# Design review: a minibinder against a putative bacterial transcriptional regulator

Target sequence: MVRNFPEPEIFTLNCPTQQVLDIIGNKWSVIVLYCLAYGSKRYTQIQRRIEGISQKVLTQTLRNLERNGLIERKTNLQSSVGIEYSLTVLGESLIETLLEIADWSRVNFEEVCTARDLYDENN

Starting binder, 69 residues: MTKLEEFLRVTKDPNMTMAQMEDFFKENLGFLPEDYEDSDWFKSLSEEEQDEFKDGWVHFKWDAEDRAQ

The predicted pose of the binder on its target:
């Protein structure tokens, strides 16, 4: 298959695409963004929603996403611990693209597994 | 003021150090910070109260790391 639209500028070191891939190339970053796509959540709610994520990894992931402007913390200054995490406008715009990966995975993962099994049988 | 309410107030105090917080755990809660999940006091809290404790503790540690830089 030959693509008929311009080749993107993704093969140059430190181009915008490669830098964004560095942010979202960790699966936990993408999973946390998915988690927040359906509303703001407190830290423990995020951790409970995501099977297998450690506190160390969740904290590192939230710091990185906040540093890159994809999520924000809101602090409720009244009586309780009220820190909640939500997607920023920038984070909301990225989630639409990431949801396409989830849809592709849902549709195609059996075929991926079949190919892997055949490979493993022959190697 | 409940022990949980006092704990959450202390975690928001910008002058608290990790060492002072360890003393708070020992003197007021009766266990070391790393042991809280196994403590009888923590297990007696409701699920919402346990979440409040965990949220407070993790953000205290996060803020303390930032201040140490």
């Amino acid at each position: 298959m030959v693509r008929n639209f311009p080749e993107p500028e993704i093969f140059t070191l430190n181009c915008p695409t490669q830098q964004v891939l560095d942010i979202i190339g960790n699966k936990w970053s993408v999973i946390v963004l998915y988690c927040l796509a359906y509303g703001s959540k407190r830290y423990t709610q995020i951790q409970r929603r995501i099977e297998g994520i450690s506190q160390k990894v969740l904290t590192q992931t939230l710091r990185n996403l906040e540093r890159n402007g994809l999520i924000e913390r809101k602090t409720n200054l009244q009586s309780s611990v009220g820190i909640e995490y939500s997607l920023t406008v920038l984070g909301e715009s990225l989630i639409e693209t990431l949801l396409e990966i989830a849809d592709w995975s849902r549709v195609n993962f059996e075929e991926v597994c079949t190919a892997r099994d055949l490979y493993d049988e022959n190697n | 003021m409940t022990k949980l309410e006092e704990f959450l107030r202390v975690t928001k105090d910008p002058n608290m150090t990790m060492a002072q917080m360890e003393d708070f755990f020992k003197e007021n809660l009766g266990f070391l910070p790393e042991d809280y999940e196994d403590s009888d006091w923590f297990k007696s809290l409701s699920e919402e109260e346990q979440d409040e404790f965990k949220d407070g503790w993790v953000h205290f540690k996060w803020d303390a790391e930032d201040r140490a830089q």

The site combined a helical surface of the regulator with a neighboring pair of strands and their loop. Target Arg42, Arg48, Arg63 and Arg73 supplied positive charge, while target Tyr43, Leu62, Val81, Ile83 and Tyr85 offered nonpolar surface. The starting binder laid its acidic helix 4 across this site, and its helix 1 reached the loop at target Ser80 and Val81.

All structures and binding effects here, however plausible, were computed and not measured. Each design was compared with the working design, the best up to that point. Target residues are marked as such, and all others belong to the binder.

## Helix 4 and the target arginines

The first design combined p.Asp55Val, p.Trp62Phe and p.Asp66His. Asp55 had bonded to target Arg42 and Thr44, Trp62 had rested against target Thr59, Leu62, Arg63, Arg73 and Tyr85, and Asp66 had paired with target Arg63. Predicted binding worsened sharply, and the starting binder remained the working design. No reliable bound arrangement emerged, possibly because of the lost charges and smaller ring.

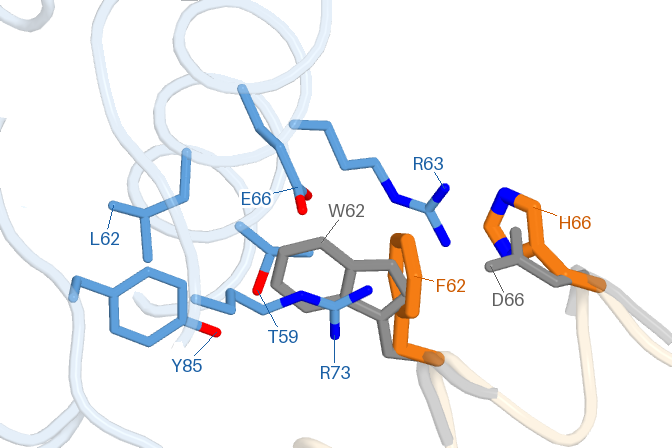
Replacements p.Trp62Phe and p.Asp66His are overlaid on the earlier pose near target Arg63 and Tyr85, with old side chains gray, new ones orange and target residues blue. In every panel, a dashed line is a polar contact in that particular model; the text counts only contacts that most of the models share.

Next came p.Lys12Gln, p.Asp55Tyr, p.Gly56Met and p.His59Lys. Lys12 had hydrogen-bonded to the backbone of target Ser80, Asp55 had paired with target Arg42, Gly56 had grazed target Val81, and His59 had met target Ile83 and Tyr85. The result was a far looser predicted binder. Its placement was uncertain, but bulky residues at 55 and 56 may have crowded the interface.

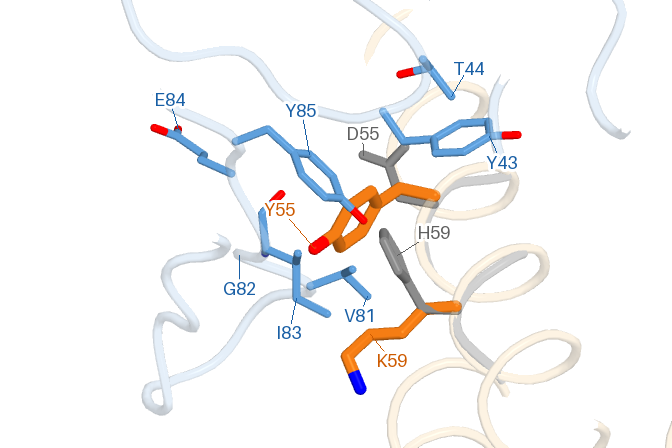
Replacements p.Asp55Tyr and p.His59Lys are overlaid on the earlier pose near target Thr44, Ile83 and Tyr85.

A design with p.Asp51Arg, p.Lys61Met and p.Asp66Asn changed the acids paired with target Arg48 and Arg63, plus a lysine skimming target Gln55. It was modelled as much the weaker binder, without a dependable pose. Arginine at 51 could have turned attraction to target Arg48 into repulsion.

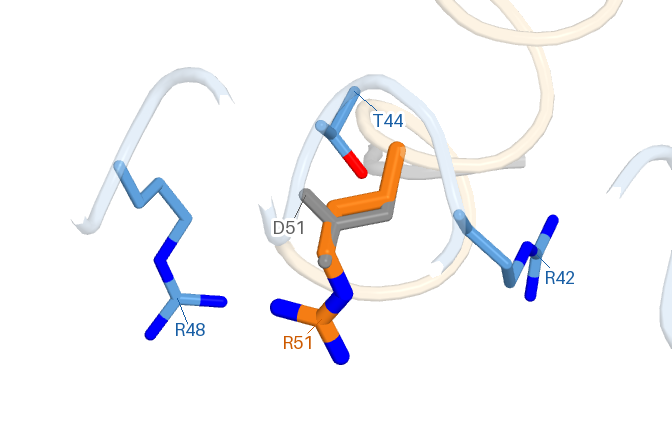
Replacement p.Asp51Arg is shown with target Arg42, Thr44 and Arg48.

Glu47 had lightly touched target Arg48, Lys54 had leaned on target Thr44, Val58 had met target Tyr43 and Gln55, and Glu65 had paired with target Arg63. Carrying p.Glu47Ala, p.Lys54Tyr, p.Val58Ala and p.Glu65Tyr, the binder was expected to be far weaker. Its contacts were unresolved, though alanine may have left the space beside target Tyr43 underfilled.

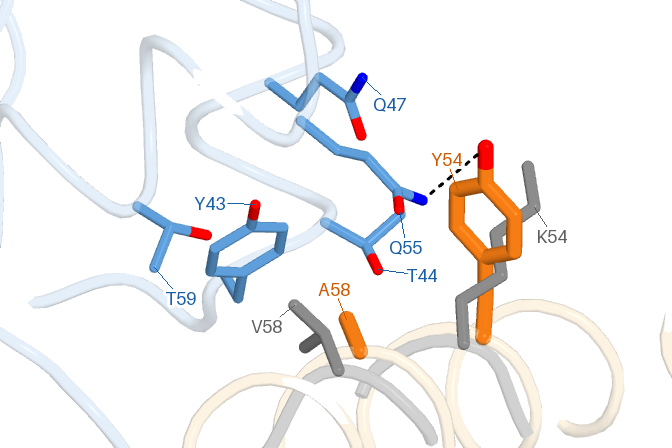
Replacements p.Lys54Tyr and p.Val58Ala appear beside target Tyr43, Thr44 and Gln55.

## The target loop and the Thr44 patch

The replacements p.Leu8Tyr, p.Lys12Glu, p.Glu47Asp and p.Glu65Gln altered residues facing target Val81, Ser80, Arg48 and Arg63, respectively. Computed binding worsened. No trustworthy pose was found, but glutamate cannot donate the hydrogen bond that Lys12 had given the target backbone, which may have contributed.

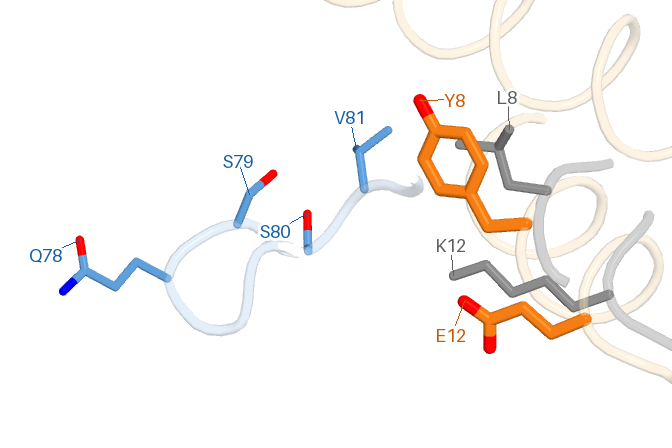
Replacements p.Lys12Glu and p.Leu8Tyr appear beside target Ser80 and Val81.

Another design joined p.Lys12His, p.Asp51Thr, p.Gly56Ala and p.Val58Met. Lys12 and Gly56 had bordered the target loop, Asp51 had met target Thr44 and Arg48, and Val58 had rested on target Tyr43. It was predicted to bind far more loosely and could not be placed reliably. Losing the Asp51 salt bridge was one plausible cause.

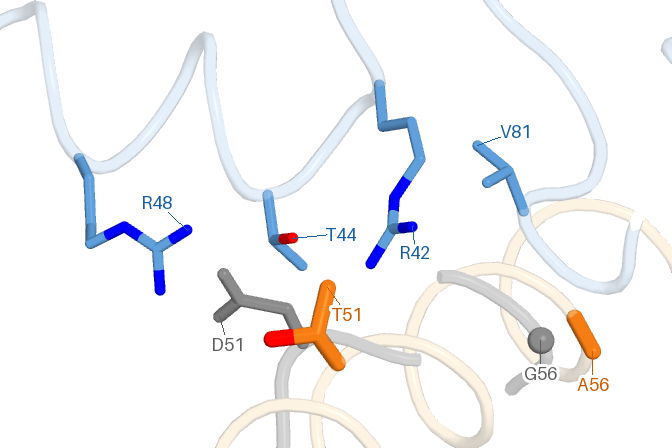
Replacements p.Asp51Thr and p.Gly56Ala are shown with target Thr44, Arg48 and Val81.

Built from the same working design, p.Asp51Ser, p.Val58Ala and p.Glu65Leu changed the partners of target Arg48, Tyr43 and Arg63. This was by far the weaker binder in the prediction, with no settled geometry. Serine keeps polarity but lacks the charge that suits arginine, and alanine may also have cost packing.

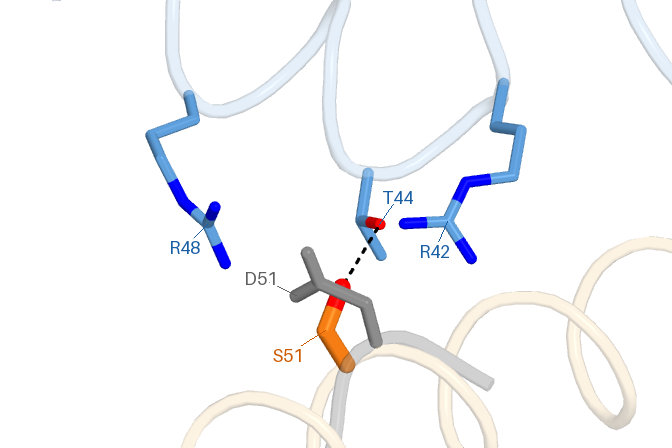
Replacement p.Asp51Ser is drawn with target Arg42, Thr44 and Arg48.

Glu48 and Asp55 had formed salt bridges with target Arg42, while Glu52 had brushed that arginine and the target loop, and Lys61 had skimmed target Gln55. With p.Glu48Leu, p.Glu52Arg, p.Asp55Val and p.Lys61Met, expected binding was far weaker. New contacts could not be assigned. Trading acids for nonpolar and positive groups probably spoiled the charge match around target Arg42.

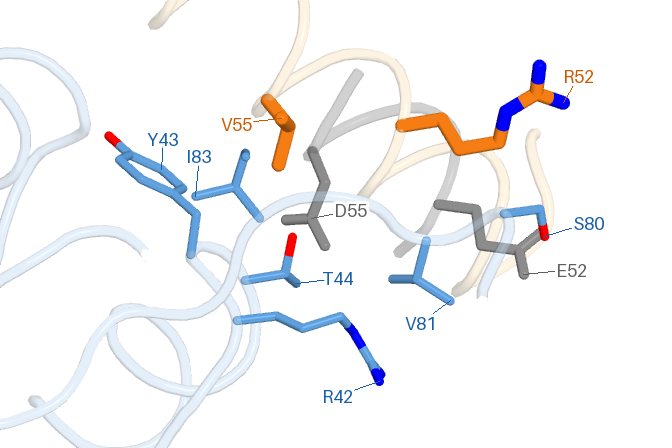
Replacements p.Asp55Val and p.Glu52Arg appear near target Arg42, Thr44 and Val81.

The set p.Asp51Leu, p.Lys54Arg, p.Gly56Ala and p.Asp63Gln followed. Asp51 and Lys54 had lain against target Thr44, while Gly56 and Asp63 had marginal contact with target Val81 and Arg73, respectively. Predicted binding fell steeply, leaving the pose in doubt. Removing acids near target Arg48 and Arg73 may have reduced attraction at both ends of the helix.

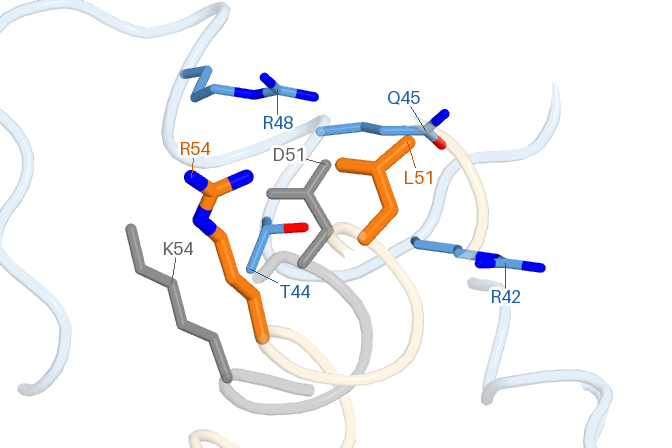
Replacements p.Asp51Leu and p.Lys54Arg are shown with target Thr44 and Arg48.

Under evaluation next were p.Lys12Ala, p.Asp51Thr, p.His59Ile and p.Trp62Leu. Lys12 and Asp51 had bonded to target Ser80 and Arg48, and both rings had contacted target Tyr85. The modelled binder was far looser and lacked a credible pose. Besides the lost polar bonds, leucine probably could not cover the broad surface under tryptophan.

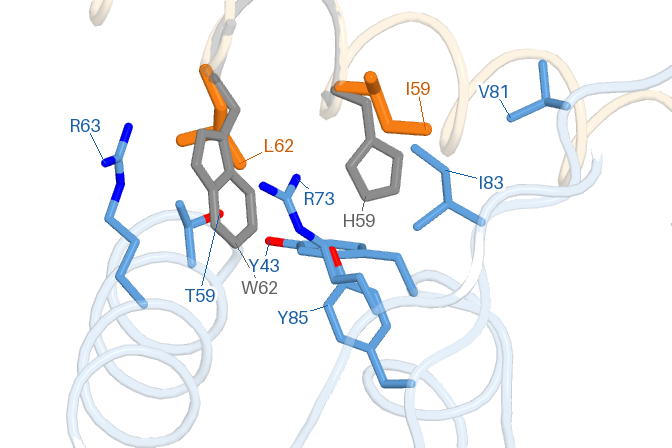
Replacements p.Trp62Leu and p.His59Ile are overlaid on the earlier pose near target Arg63, Ile83 and Tyr85.

The p.Asp51Pro, p.Glu52Arg and p.Glu65Asp design altered acids facing target Arg48, Arg42 and Arg63, respectively. It was computed to be much weaker, and its position was uncertain. Proline may have distorted helix 4, while the new arginine put positive charge near a positive patch.

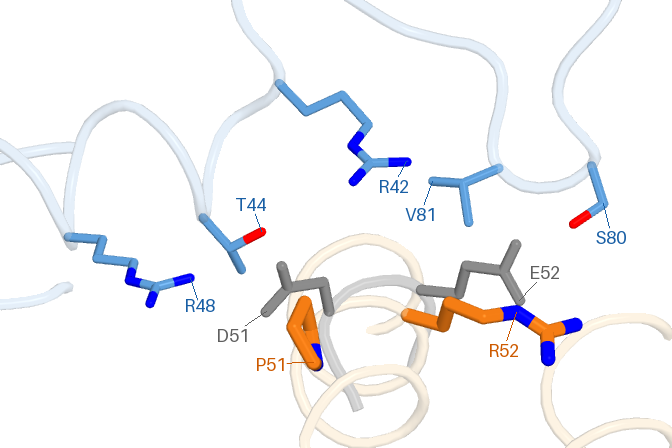
Replacements p.Asp51Pro and p.Glu52Arg appear beside target Arg42, Arg48 and Ser80.

## Helix 1 and the middle of helix 4

Val10, Thr11 and Met18 had no lasting target contact, and Glu47 only grazed target Arg48. Carrying p.Val10Ala, p.Thr11Arg, p.Met18Ala and p.Glu47Gln, the binder was predicted to be about as strong as the working design, which was kept. Arg11 hydrogen-bonded to the backbone of target Ser80, but Leu8 lost its packing against target Val81, as did Trp62 against target Thr59. These effects may have cancelled.

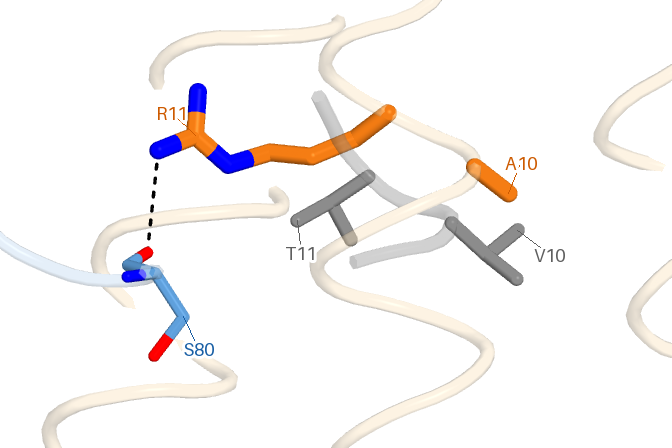
Replacements p.Thr11Arg and p.Val10Ala are drawn with target Ser80.

The replacements p.Leu8Ile, p.Lys54Val, p.Asp55Ser and p.His59Tyr changed residues touching target Val81, Thr44, Arg42 and Tyr85, respectively. Predicted binding worsened, with no reliable picture of the complex. Short, neutral serine was unlikely to reproduce the bonding network of Asp55.

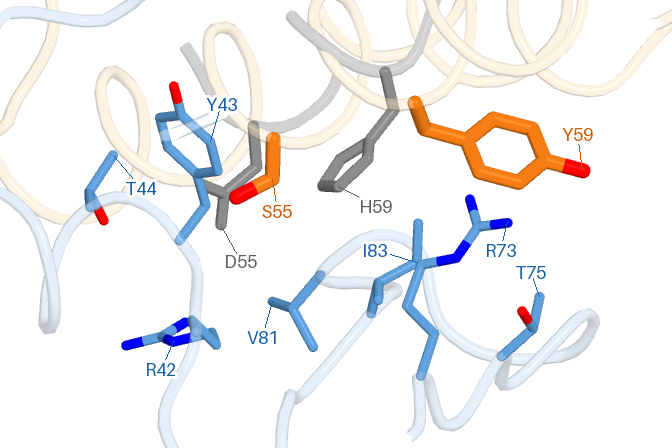
Replacements p.Asp55Ser and p.His59Tyr are shown with target Arg42, Thr44 and Ile83.

Then came p.Leu8Phe, p.Val58Phe and p.His59Asn. Leu8 had touched target Val81, Val58 had met target Tyr43 and Gln55, and His59 had lain against target Ile83 and hydrogen-bonded to target Tyr85. The result was a far tighter predicted binder and became the working design.

Phe8 covered target Ser80 and Val81, and Phe58 met target Tyr43 and Thr59. Asn59 gave up target Tyr85, stayed against target Ile83 and hydrogen-bonded to the backbone of target Val81. Asp55 added packing against target Arg42 and a bond to the backbone of target Tyr43, and Asp63 paired with target Arg73. The compact amide at 59 may have let the helix seat better, although no replacement was tested alone.

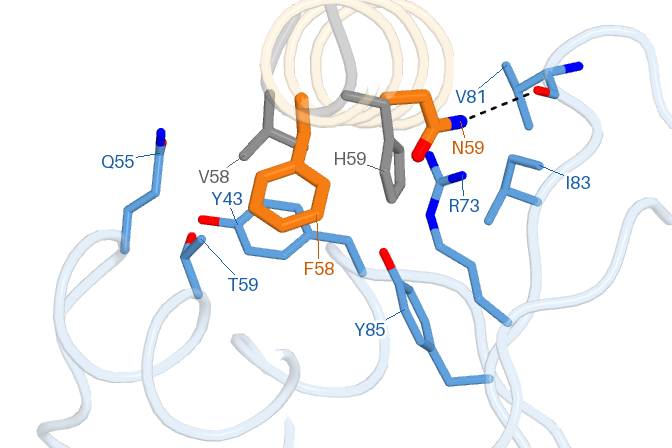
Replacements p.His59Asn and p.Val58Phe appear with target Tyr43, Thr59, Val81 and Ile83.

From this working design came p.Glu34Ala, p.Phe53Ala and p.Phe58Val. Only Phe58 had steady partners, target Tyr43 and Thr59. The design was modelled as weaker and was set aside. Val58 met target Tyr43 and Gln55, and neither alanine engaged the target. These contacts did not settle the cause, and losing Phe53 might have loosened the binder's own fold.

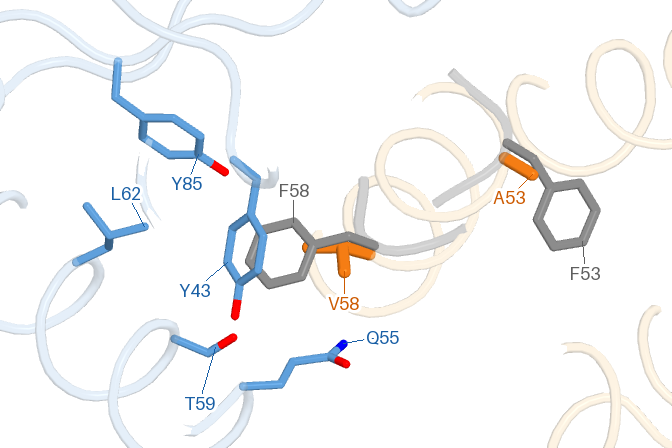
Replacements p.Phe58Val and p.Phe53Ala are drawn with target Tyr43, Gln55 and Thr59.

Phe8 had covered the target loop, Glu48 had paired with target Arg42, and Asp55 had bonded to target Arg42, Tyr43 and Thr44. With p.Phe8Trp, p.Glu48Trp and p.Asp55Gln, the binder was expected to be far weaker. No convincing pose remained, plausibly because target Arg42 lost acidic partners and glutamine fitted the backbone site poorly.

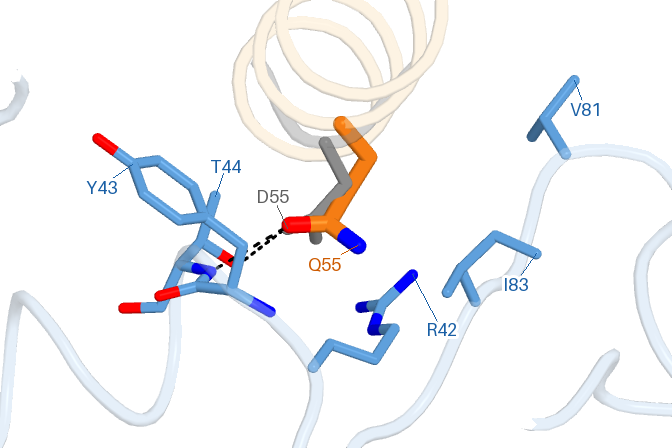
Replacement p.Asp55Gln is shown with target Arg42, Tyr43 and Thr44.

## The ends and flank of helix 4

The next set was p.Phe8Leu, p.Arg9Lys, p.Phe58Val and p.Glu65Phe. Phe8 had lain on the target loop, Arg9 had no steady target partner, Phe58 had met target Tyr43 and Thr59, and Glu65 had paired with target Arg63. Predicted binding improved, making this the working design.

Phe65 lay against target Arg63, Val58 returned to target Tyr43 and Gln55, Leu8 only brushed target Ser80, and Lys9 stayed unengaged. Glu52 and Lys61 gained hydrogen bonds to target Ser80 and Gln55, respectively, while Asp55 lost packing against target Arg42 but kept the salt bridge. An aromatic face can suit arginine's flat, charged group, which may have helped with Asp66 still supplying the countercharge. Since positions 8 and 58 had reverted, Asn59 looked the likeliest source of the earlier gain.

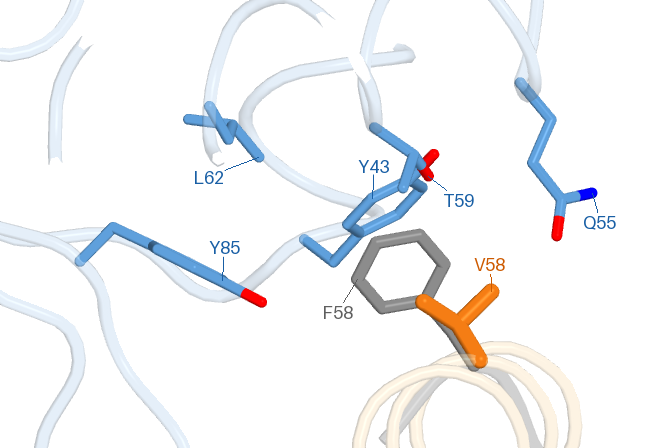
Replacement p.Phe58Val appears beside target Tyr43, Gln55 and Thr59.

A further design carried p.Met1Asp, p.Lys54Leu and p.Lys61Leu. Met1 had no persistent target contact, Lys54 had leaned on target Thr44, and Lys61 had bonded to target Gln55. It was computed to bind far more loosely and had no secure placement. Leucine's side chain cannot hydrogen-bond, and removing the lysines may also have upset charge balance within the acidic helix.

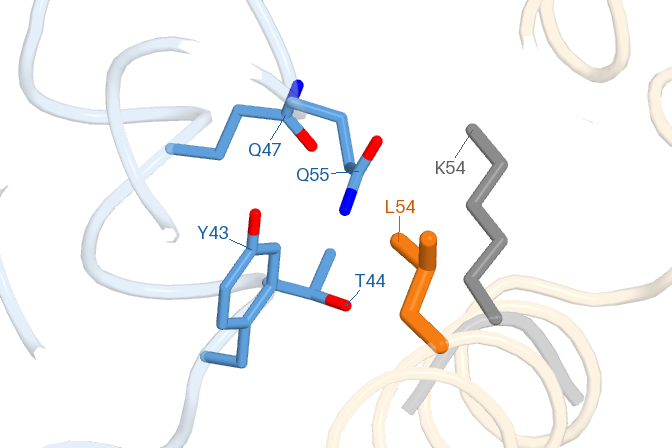
Replacement p.Lys54Leu is drawn with target Tyr43, Thr44 and Gln55.

The p.Lys12Thr, p.Asp51Trp, p.Glu52Leu and p.Phe65Asn design had the same parent. Lys12 and Glu52 had held target Ser80 and Val81, Asp51 had paired with target Arg48, and Phe65 had covered target Arg63. It was the weaker predicted binder. Trp51 lay against target Thr44 and Arg48 without a salt bridge, Thr12 disengaged, and Leu52 and Asn65 made only glancing contact. Glu47 lost a salt bridge to target Arg48, Lys54 its packing against target Thr44, and Lys61 its bond to target Gln55. Renewed packing of Asp55 against target Arg42 apparently could not compensate.

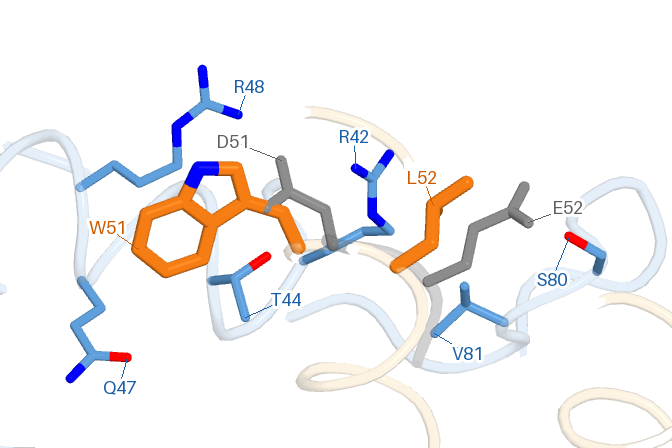
Replacements p.Asp51Trp and p.Glu52Leu are shown with target Arg42, Thr44, Arg48 and Val81.

## The whole interface

The best design came from p.Leu8Phe, p.Val58Phe and p.His59Asn, followed by p.Phe8Leu, p.Arg9Lys, p.Phe58Val and p.Glu65Phe. Its net changes were p.Arg9Lys, p.His59Asn and p.Glu65Phe. It had a confidently modelled interface and was predicted to bind far better than the start.

Final sequence: MTKLEEFLKVTKDPNMTMAQMEDFFKENLGFLPEDYEDSDWFKSLSEEEQDEFKDGWVNFKWDAFDRAQ

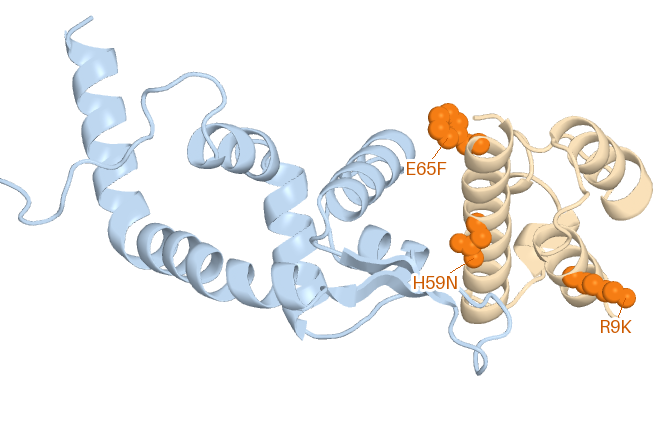
The final complex is shown with the target pale blue, the binder pale orange and side chains that differ from the start as orange spheres.

The predictions favored an acidic helix matched to the target's arginines: Glu47 and Asp51 for target Arg48, Glu48 and Asp55 for target Arg42, Asp63 for target Arg73, and Asp66 for target Arg63. Asp55 also bonded to the backbone of target Tyr43 and Thr44. Among these charges, they favored valine or phenylalanine at 58, a small amide at 59, tryptophan's broad ring at 62 and an aromatic at 65. Lys12 and Glu52 held the target loop, with Lys54 and Lys61 along the flank.

The predictions argued against replacing Asp51 or Asp55, shrinking Trp62, cutting position 58 to alanine, putting arginine at 51 or 52, or making the flanking lysines nonpolar. Every such replacement came with others, so these were recurring patterns whose individual effects remained untested.